# A helical minibinder against a DUF3291 domain-containing protein

The target was a DUF3291 domain-containing protein, or possibly one domain of it. The binding site consisted mainly of a helical surface, together with the target's N-terminal loop and a short stretch of strand. The binder was a three-helix protein of 83 residues. All structures and binding effects described here were computed, and none was measured.

Target sequence: MPTLGWITPHPAPANTRVYVMASRFELKSLSDVPKFLVHSLRSWSQVKTARGVYGASLVAQPLRRTFFTLSAWQDRDTLFAYAKTDPHLTSMRASRAACRRSTFVYWEADSAELPISWDEAKRRLDAKAREDAAQSGHAA

Starting binder: EIEEFIESFFEEFFEDFQKLQKKNDKEKAEELLKAMKGFAEELEELVFESEKDGDPDGSKELRESVDNFRELVDELYEEFKKQ

Modelled complex:
């Protein structure tokens, strides 16, 4: 399972709160995987030098057309400043049409909880996906 | 890091390709090879951008990994066509 392990571009100060984001992207077809994967690598290169990032990891399941991201930030504003900056901004716009489903979850954690485990991140993503399905799928 | 990620990606595709060939599922095996070729093409574009905008010496390892991946994909495709 292709994995970019947890990196710490900037150590979080002790006894501080951090802002965590996890995501899961499910693609429509196997033919969407190559471009999405390379876009993910561009975003990875960007995150390594992003202002306010305390950690990041990426897991790919290319044969299942599924990609996971995990990152920890100084605060919500630093995360969204990264997300609104190229190449990530252009990559997300180019990749949106390829996704059958995208799940995003955000929470706050203590800096002592870093690195965030993938078990915890996936549990939160699963819960969020069930919430999203209940709010949109059953309401339809 | 990125080079190991690319290698792990290729290993997963190669293992699934061999499984599909054992099942005689030529249509899915070819679909997988086309995806691998598409990946090599996108990686070439990524490497070119890195060489152009970054330190050419710093891009050397990425270039070698991408060239190795492309070469292996070409070999797999040639072997597939011999079947």
């Amino acid at each position: 399972m292709p994995t970019l392990g947890w990196i710490t571009p900037h150590p979080a100060p002790a006894n501080t709160r951090v802002y965590v984001m996890a995501s899961r992207f499910e693609l429509k077809s196997l033919s969407d995987v190559p471009k999405f994967l390379v876009h993910s690598l561009r975003s990875w290169s960007q995150v390594k030098t992003a202002r306010g990032v305390y950690g990041a990891s990426l897991v790919a399941q290319p044969l299942r057309r599924t990609f996971f991201t995990l990152s920890a930030w100084q605060d919500r504003d630093t995360l969204f400043a990264y997300a609104k900056t190229d190449p990530h901004l252009t990559s997300m716009r180019a990749s949106r049409a390829a996704c059958r489903r995208s799940t995003f979850v955000y929470w706050e954690a203590d800096s002592a909880e870093l690195p965030i485990s993938w078990d915890e991140a996936k549990r939160r993503l699963d819960a969020k996906a069930r919430e999203d399905a209940a709010q949109s799928g059953h309401a339809a | 890091e990125i080079e190991e990620f690319i290698e792990s990606f290729f290993e997963e595709f190669f293992e699934d390709f061999q499984k599909l060939q054992k099942k005689n599922d030529k249509e899915k095996a070819e679909e997988l090879l086309k995806a691998m070729k598409g990946f090599a093409e996108e990686l070439e574009e990524l490497v070119f951008e890195s060489e152009k905008d970054g330190d050419p010496d710093g891009s050397k390892e990425l270039r070698e990994s991408v060239d190795n991946f492309r070469e292996l994909v070409d070999e797999l495709y040639e072997e597939f066509k011999k079947q």

In the starting model, binder helix 1 lay against target P2, L37, W44, P62 and L63, while helix 2 ran along the target from L30 to R42. Each mutant was built on the best design so far, called the reference, and compared with it.

## Helix 3 and the face of helix 1

The E78A mutation replaced a glutamate in binder helix 3 that had no steady contact with the target. The mutant was predicted to perform on par with the reference and was not kept. Alanine made no contact either. Binder S8, F9 and F13 lost some packing, a distant change with no evident cause.

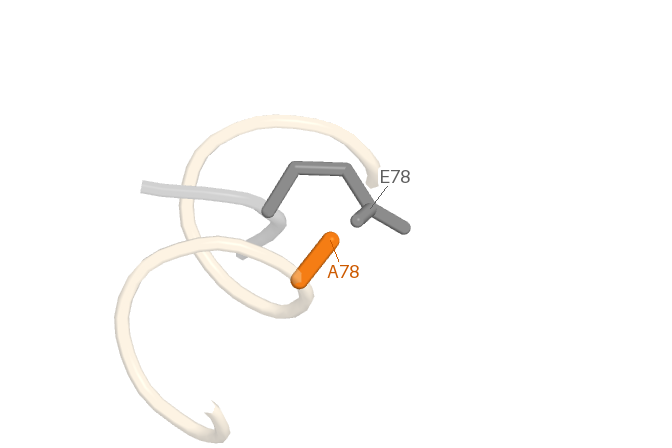
E78A, with the old side chain gray and the new one orange; target residues, blue in these close-ups, are too distant to appear. Only one of the repeated predictions is pictured each time, with dashes for its possible hydrogen bonds; a bond that most other predictions lack is treated as absent in the text.

F9D replaced a helix 1 phenylalanine that packed against target P2, V33, L37 and P62. The prediction was for a looser binder than the reference, and no bound arrangement could be modelled reliably. Aspartate is costly to remove from water, and this nonpolar pocket probably offered its charge nothing in return.

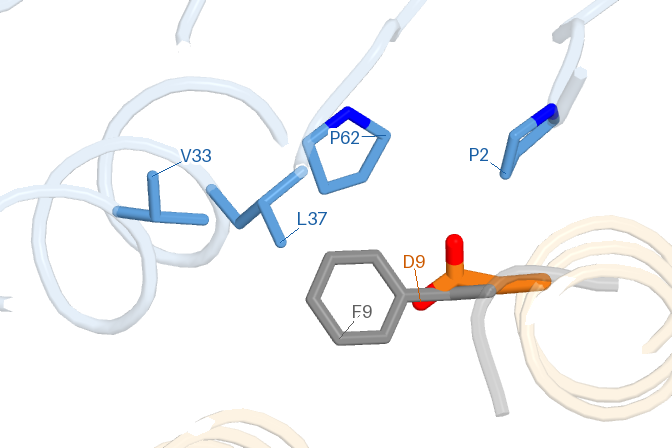
F9D with target P2, V33, L37 and P62.

S8A removed the hydroxyl from a binder serine resting on target P2. In the calculations it probably made no difference to binding, and serine was retained. Alanine touched the same proline, suggesting that the hydroxyl contributed little.

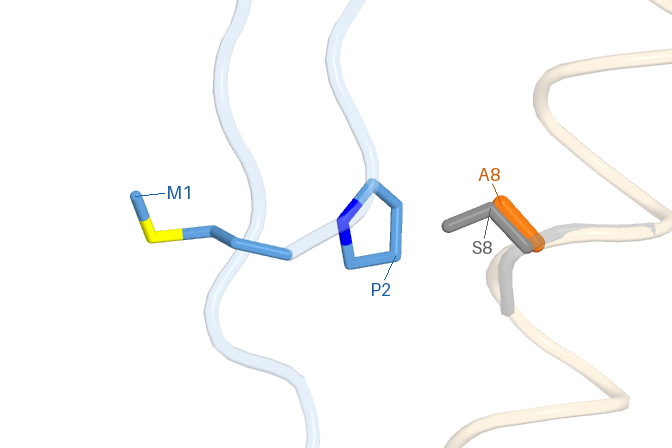
S8A with target M1 and P2.

## Along helix 2

E45D shortened a binder glutamate that only grazed target R42. Against the target, this mutant was predicted to perform as well as the reference, which stayed in place. Aspartate had no lasting contact, so the original brush with the arginine was probably unimportant.

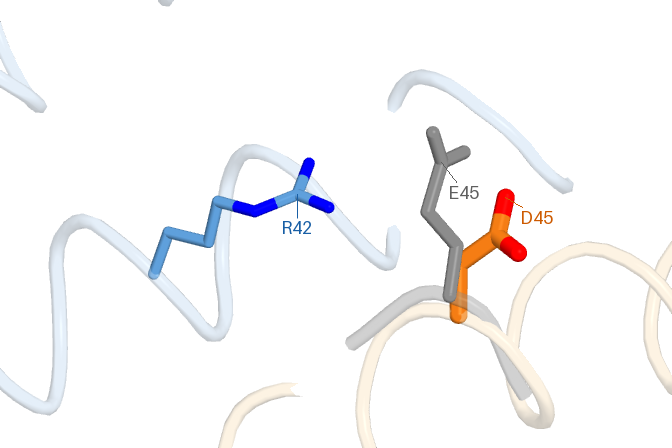
E45D with target R42.

E42D made the same substitution at a binder glutamate that packed on target P34, K35 and V38. It likely made the binder looser, according to the prediction, and left its placement uncertain. Since the charge was unchanged, length may have mattered: glutamate's extra methylene can cover nonpolar surface and carry the carboxylate toward a lysine. Aspartate is also a poorer helix former.

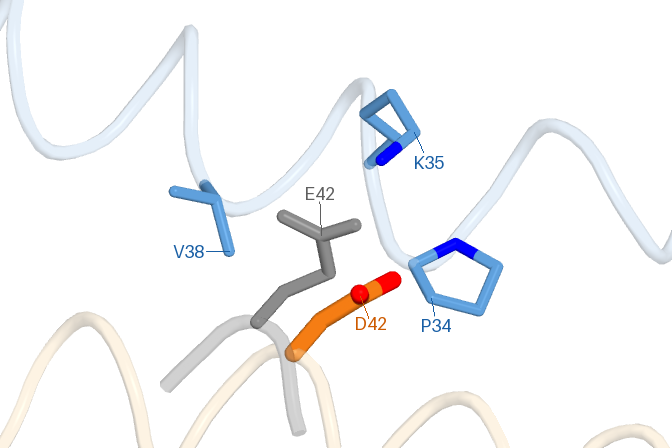
E42D with target P34, K35 and V38.

S50F put an aromatic ring in place of a binder serine that made no steady target contact. It probably improved binding in the model, and the mutant became the reference. F50 packed on target S45, and D55 and D57 in the adjoining binder loop both gained hydrogen bonds to that serine. Binder E12 also picked up target P62. The ring apparently extended the interface and may have helped seat the loop.

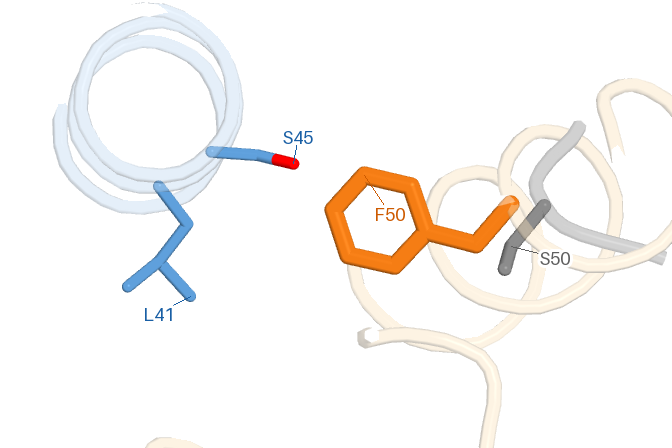
S50F with target L41 and S45.

F50M then exchanged that ring, which lay on target S45, for a flexible thioether side chain. The mutant was predicted to perform worse than the reference, so F50 stayed. Methionine did not hold the contact, and the hydrogen bonds from binder D55 and D57 disappeared. Hydrophobicity alone seemed insufficient; the ring's breadth and rigidity probably supplied what both serine and methionine lacked.

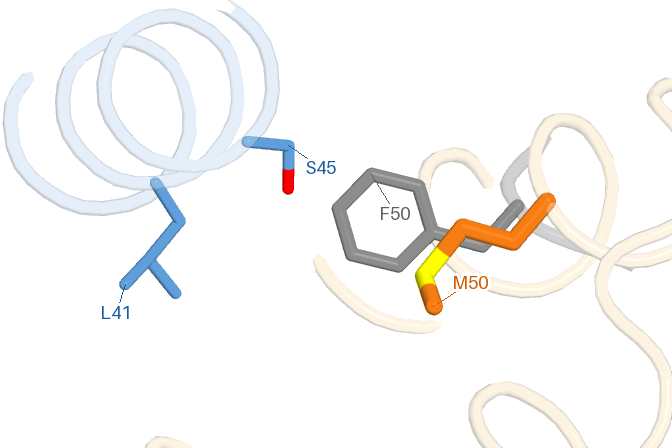
F50M with target L41 and S45.

F39L reduced the size of a binder side chain that packed on target P34 and L37. It was predicted to make a far tighter binder and became the new reference. Leucine kept both partners, while in helix 1, binder F9 gained target A60 and F13 gained target L30. A plausible explanation was that phenylalanine had crowded the interface and leucine let both helices settle against the target.

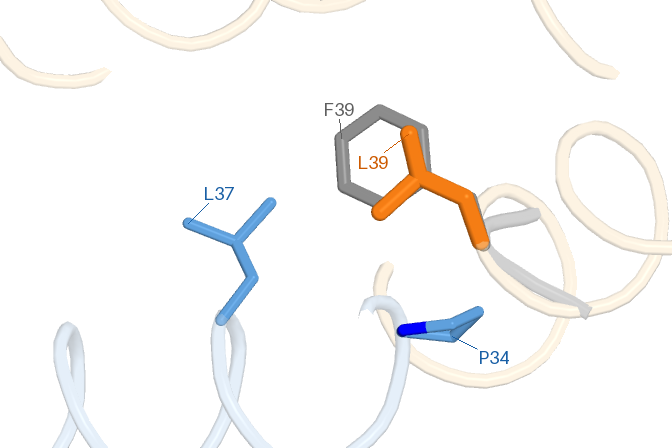
F39L with target P34 and L37.

E41K reversed the charge of a helix 2 residue with no persistent target partner. Computed binding was probably unaffected, and the mutation was set aside. Lysine found no partner either, as would be expected for a position facing solvent.

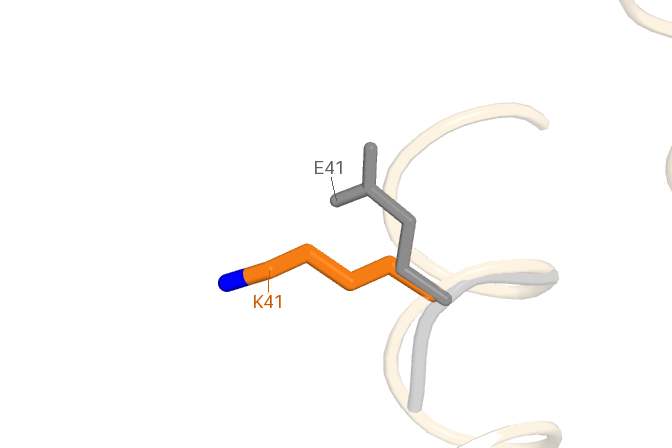
E41K, with no target residue near enough to be drawn.

## Across both helices and the binder loop

I6A trimmed a helix 1 isoleucine that packed on target L41. The mutant was predicted to perform on par with the reference, which kept I6. Alanine lost the contact, but binder I2, F5 and L46 also covered that leucine, which may explain the tolerance.

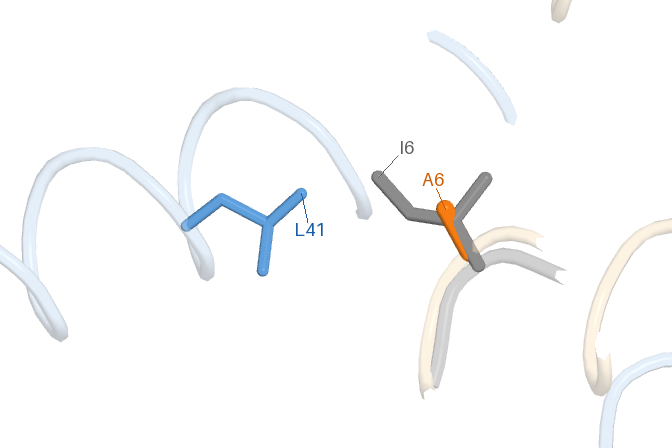
I6A with target L41.

The next mutant was I2V+E31L+L39F+F50K. In the reference, binder I2 packed on target L41 and W44, E31 grazed target L30, L39 lay on target P34 and L37, and F50 met target S45. The combination was predicted to give a far looser binder, with no dependable model of the complex, and was discarded. It undid both earlier gains by restoring the bulky F39 and removing the ring at position 50. These were plausible causes, although the effects of the four mutations could not be separated.

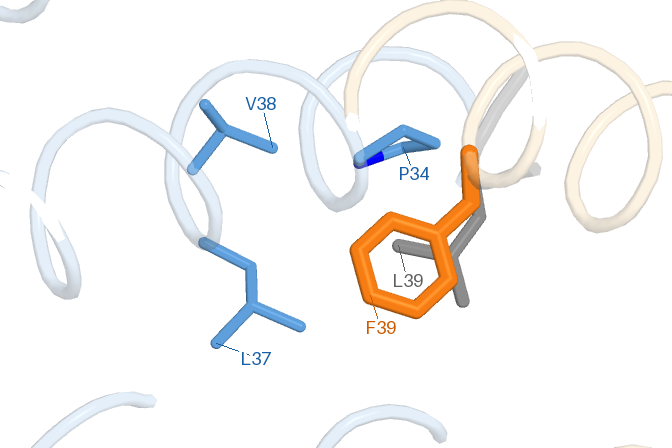
L39F with target P34, L37 and V38.

A35H enlarged a helix 2 alanine that sat against target L30. It probably left predicted binding unchanged and was not adopted. Histidine kept L30 and added target S31. However, binder F13 lost target L30, binder L39 lost target L37, and binder E12 lost its hydrogen bond to the target M1 backbone. Gains and losses may have cancelled.

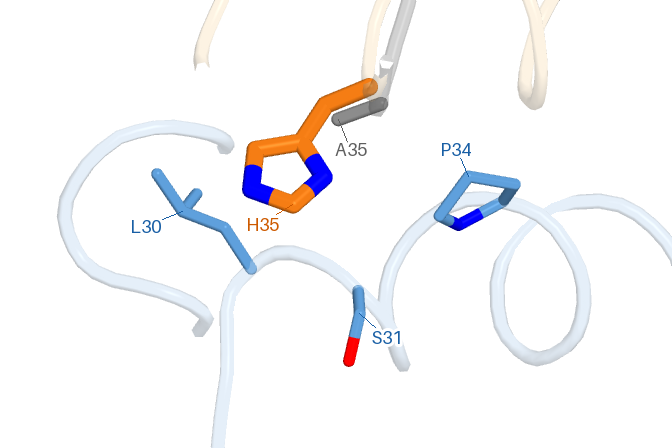
A35H with target L30, S31 and P34.

F9I+A40V+D55K+E78A combined changes in all three helices and the loop. Binder F9 had packed on target P2, V33, L37, A60, P62 and F67, and binder D55 had hydrogen-bonded to target S45. A40 and E78 had no steady target contacts. This mutant was predicted to perform better than the reference and replaced it.

I9 kept only target P2, L37 and P62, K55 just brushed target S45, and V40 and A78 stayed out of contact. Binder F5 lost target L58, and binder E12 lost its links to target M1 and P62. These contacts did not explain the gain, and no single mutation could be credited, although E78A alone had been neutral earlier. Position 9 evidently could accommodate an aliphatic side chain, in contrast to the charged aspartate.

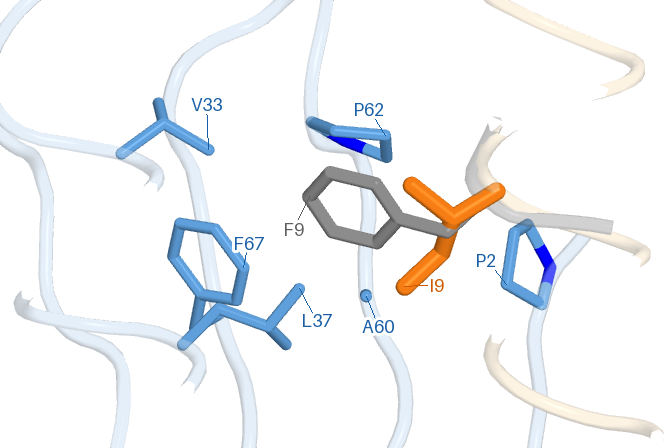
F9I with target P2, V33, L37, A60, P62 and F67.

In E1N+I2E+E45K+D57E, two of the replaced binder residues had substantial contacts. I2 packed on target L41 and W44, and D57 formed a hydrogen bond with target S45 and a salt bridge with target K48. E1 only grazed target L4, and E45 had no steady partner. The modelled binder was likely neither tighter nor looser, so the reference stood.

Binder E2 gave up target L41 but kept W44 and formed a salt bridge with K48. E57 preserved the polar interactions of D57 and added packing on the same target residues, while N1 and K45 remained peripheral. Binder E42 lost its salt bridge to target K35. The new interactions may have offset the lost ones.

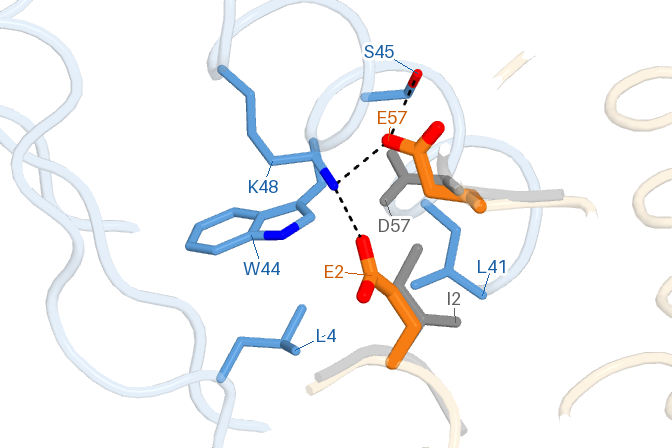
I2E and D57E with target L4, L41, W44, S45 and K48.

I2V+S8K+E12R+D57N again changed binder I2, on target L41 and W44, and binder D57, paired with target S45 and K48. The other two binder residues, S8 and E12, lay on target P2. The set probably impaired binding, by computation, and was dropped.

K8 and R12 still packed on target P2, but V2 lost target W44, N57 held no steady contact, and binder L46 no longer packed on target R42. Unlike the glutamates in the preceding mutant, valine did not reach the tryptophan and neutral asparagine could not form a salt bridge. Either change may have contributed, as may the added positive charge near an already basic site.

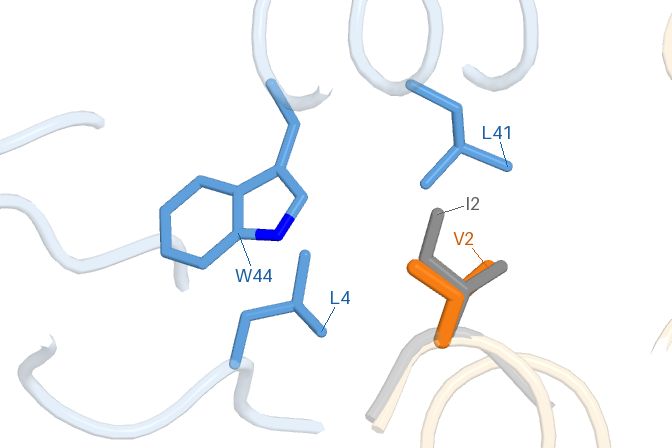
I2V with target L4, L41 and W44.

## Around target P34 and the binder's N terminus

G38M added a side chain where a helix 2 glycine had scarcely reached target P34. Against the target, the mutant was predicted to match the reference and was not carried forward. Methionine packed on the proline, and binder F5 regained target L58. The added packing may have been too exposed to count for much.

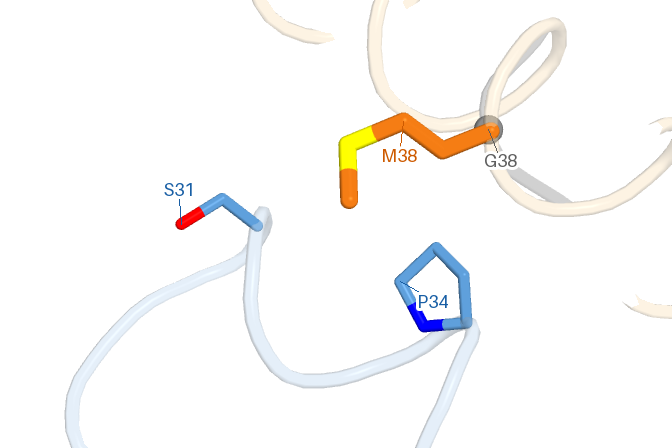
G38M with target S31 and P34.

A35V placed a branched side chain at the binder alanine touching target L30. The predicted binder was likely no tighter or looser, and alanine remained. Valine reached both L30 and P34 of the target, while binder E31 lost its packing on L30. As with histidine, extra bulk here seemed to trade one contact for another.

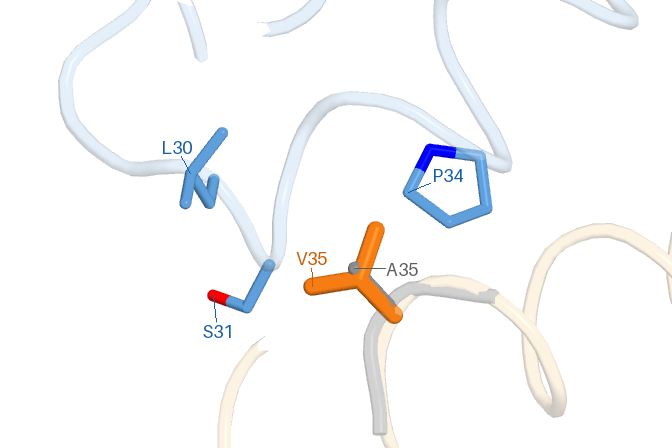
A35V with target L30, S31 and P34.

E1K reversed the side-chain charge of the binder's first residue, which lay in faint contact with target L4. It probably had no effect on computed binding and was not kept. Lysine touched the leucine just as lightly, consistent with a terminus where glutamate, asparagine and lysine all contributed little.

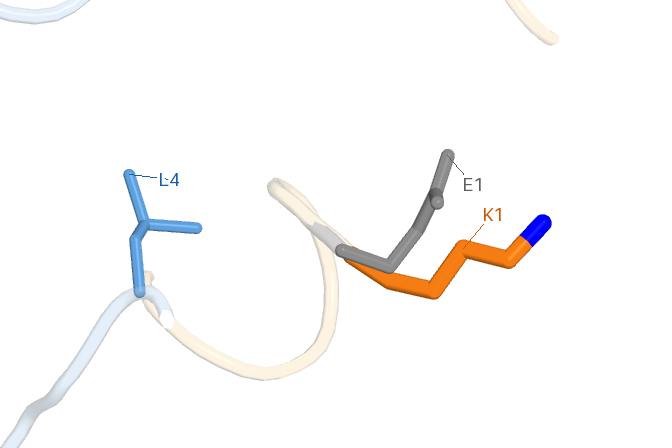
E1K with target L4.

## What the target favored

The best design overall carried F9I+F39L+A40V+S50F+D55K+E78A. It was predicted to bind far better than the starting design, and its interface was modelled with confidence.

Final binder: EIEEFIESIFEEFFEDFQKLQKKNDKEKAEELLKAMKGLVEELEELVFEFEKDGKPDGSKELRESVDNFRELVDELYAEFKKQ

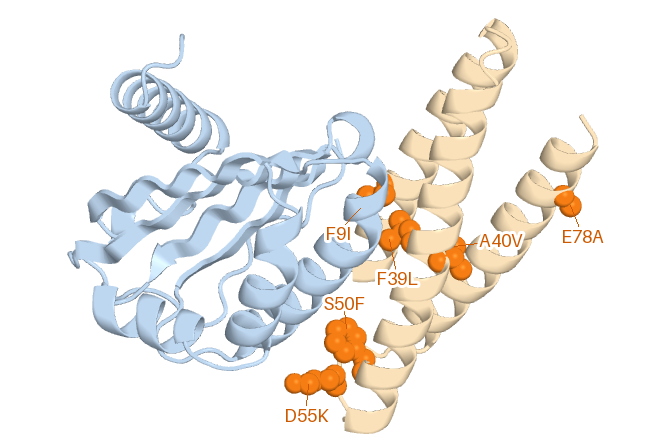
The final complex, with the target pale blue, the binder pale orange and the side chains that differ from the start shown as orange spheres.

The predictions favored a nonpolar center, with a hydrophobic residue at binder position 9 against target P2, L37 and P62, and leucine in preference to phenylalanine at position 39, against target P34 and L37. Binder F5, F13, L43 and L46 completed this surface, although they were never varied.

Around that center, the models favored glutamate at binder position 42, lying across target P34, K35 and V38, and an aromatic ring at position 50 against target S45. An acidic residue at position 57 suited target S45 and K48, and binder E49 paired with target R42. Position 2 reached target W44 as either isoleucine or glutamate. Single substitutions at binder positions 1, 6, 8, 35, 38, 41, 45 and 78 changed little, even when they added contacts.

The substitutions to avoid, on these predictions, were aspartate at binder position 9 or 42, a return to phenylalanine at 39, and serine or methionine at 50. Valine at 2, lysine at 50 and asparagine at 57 were also suspect, but appeared only alongside other mutations.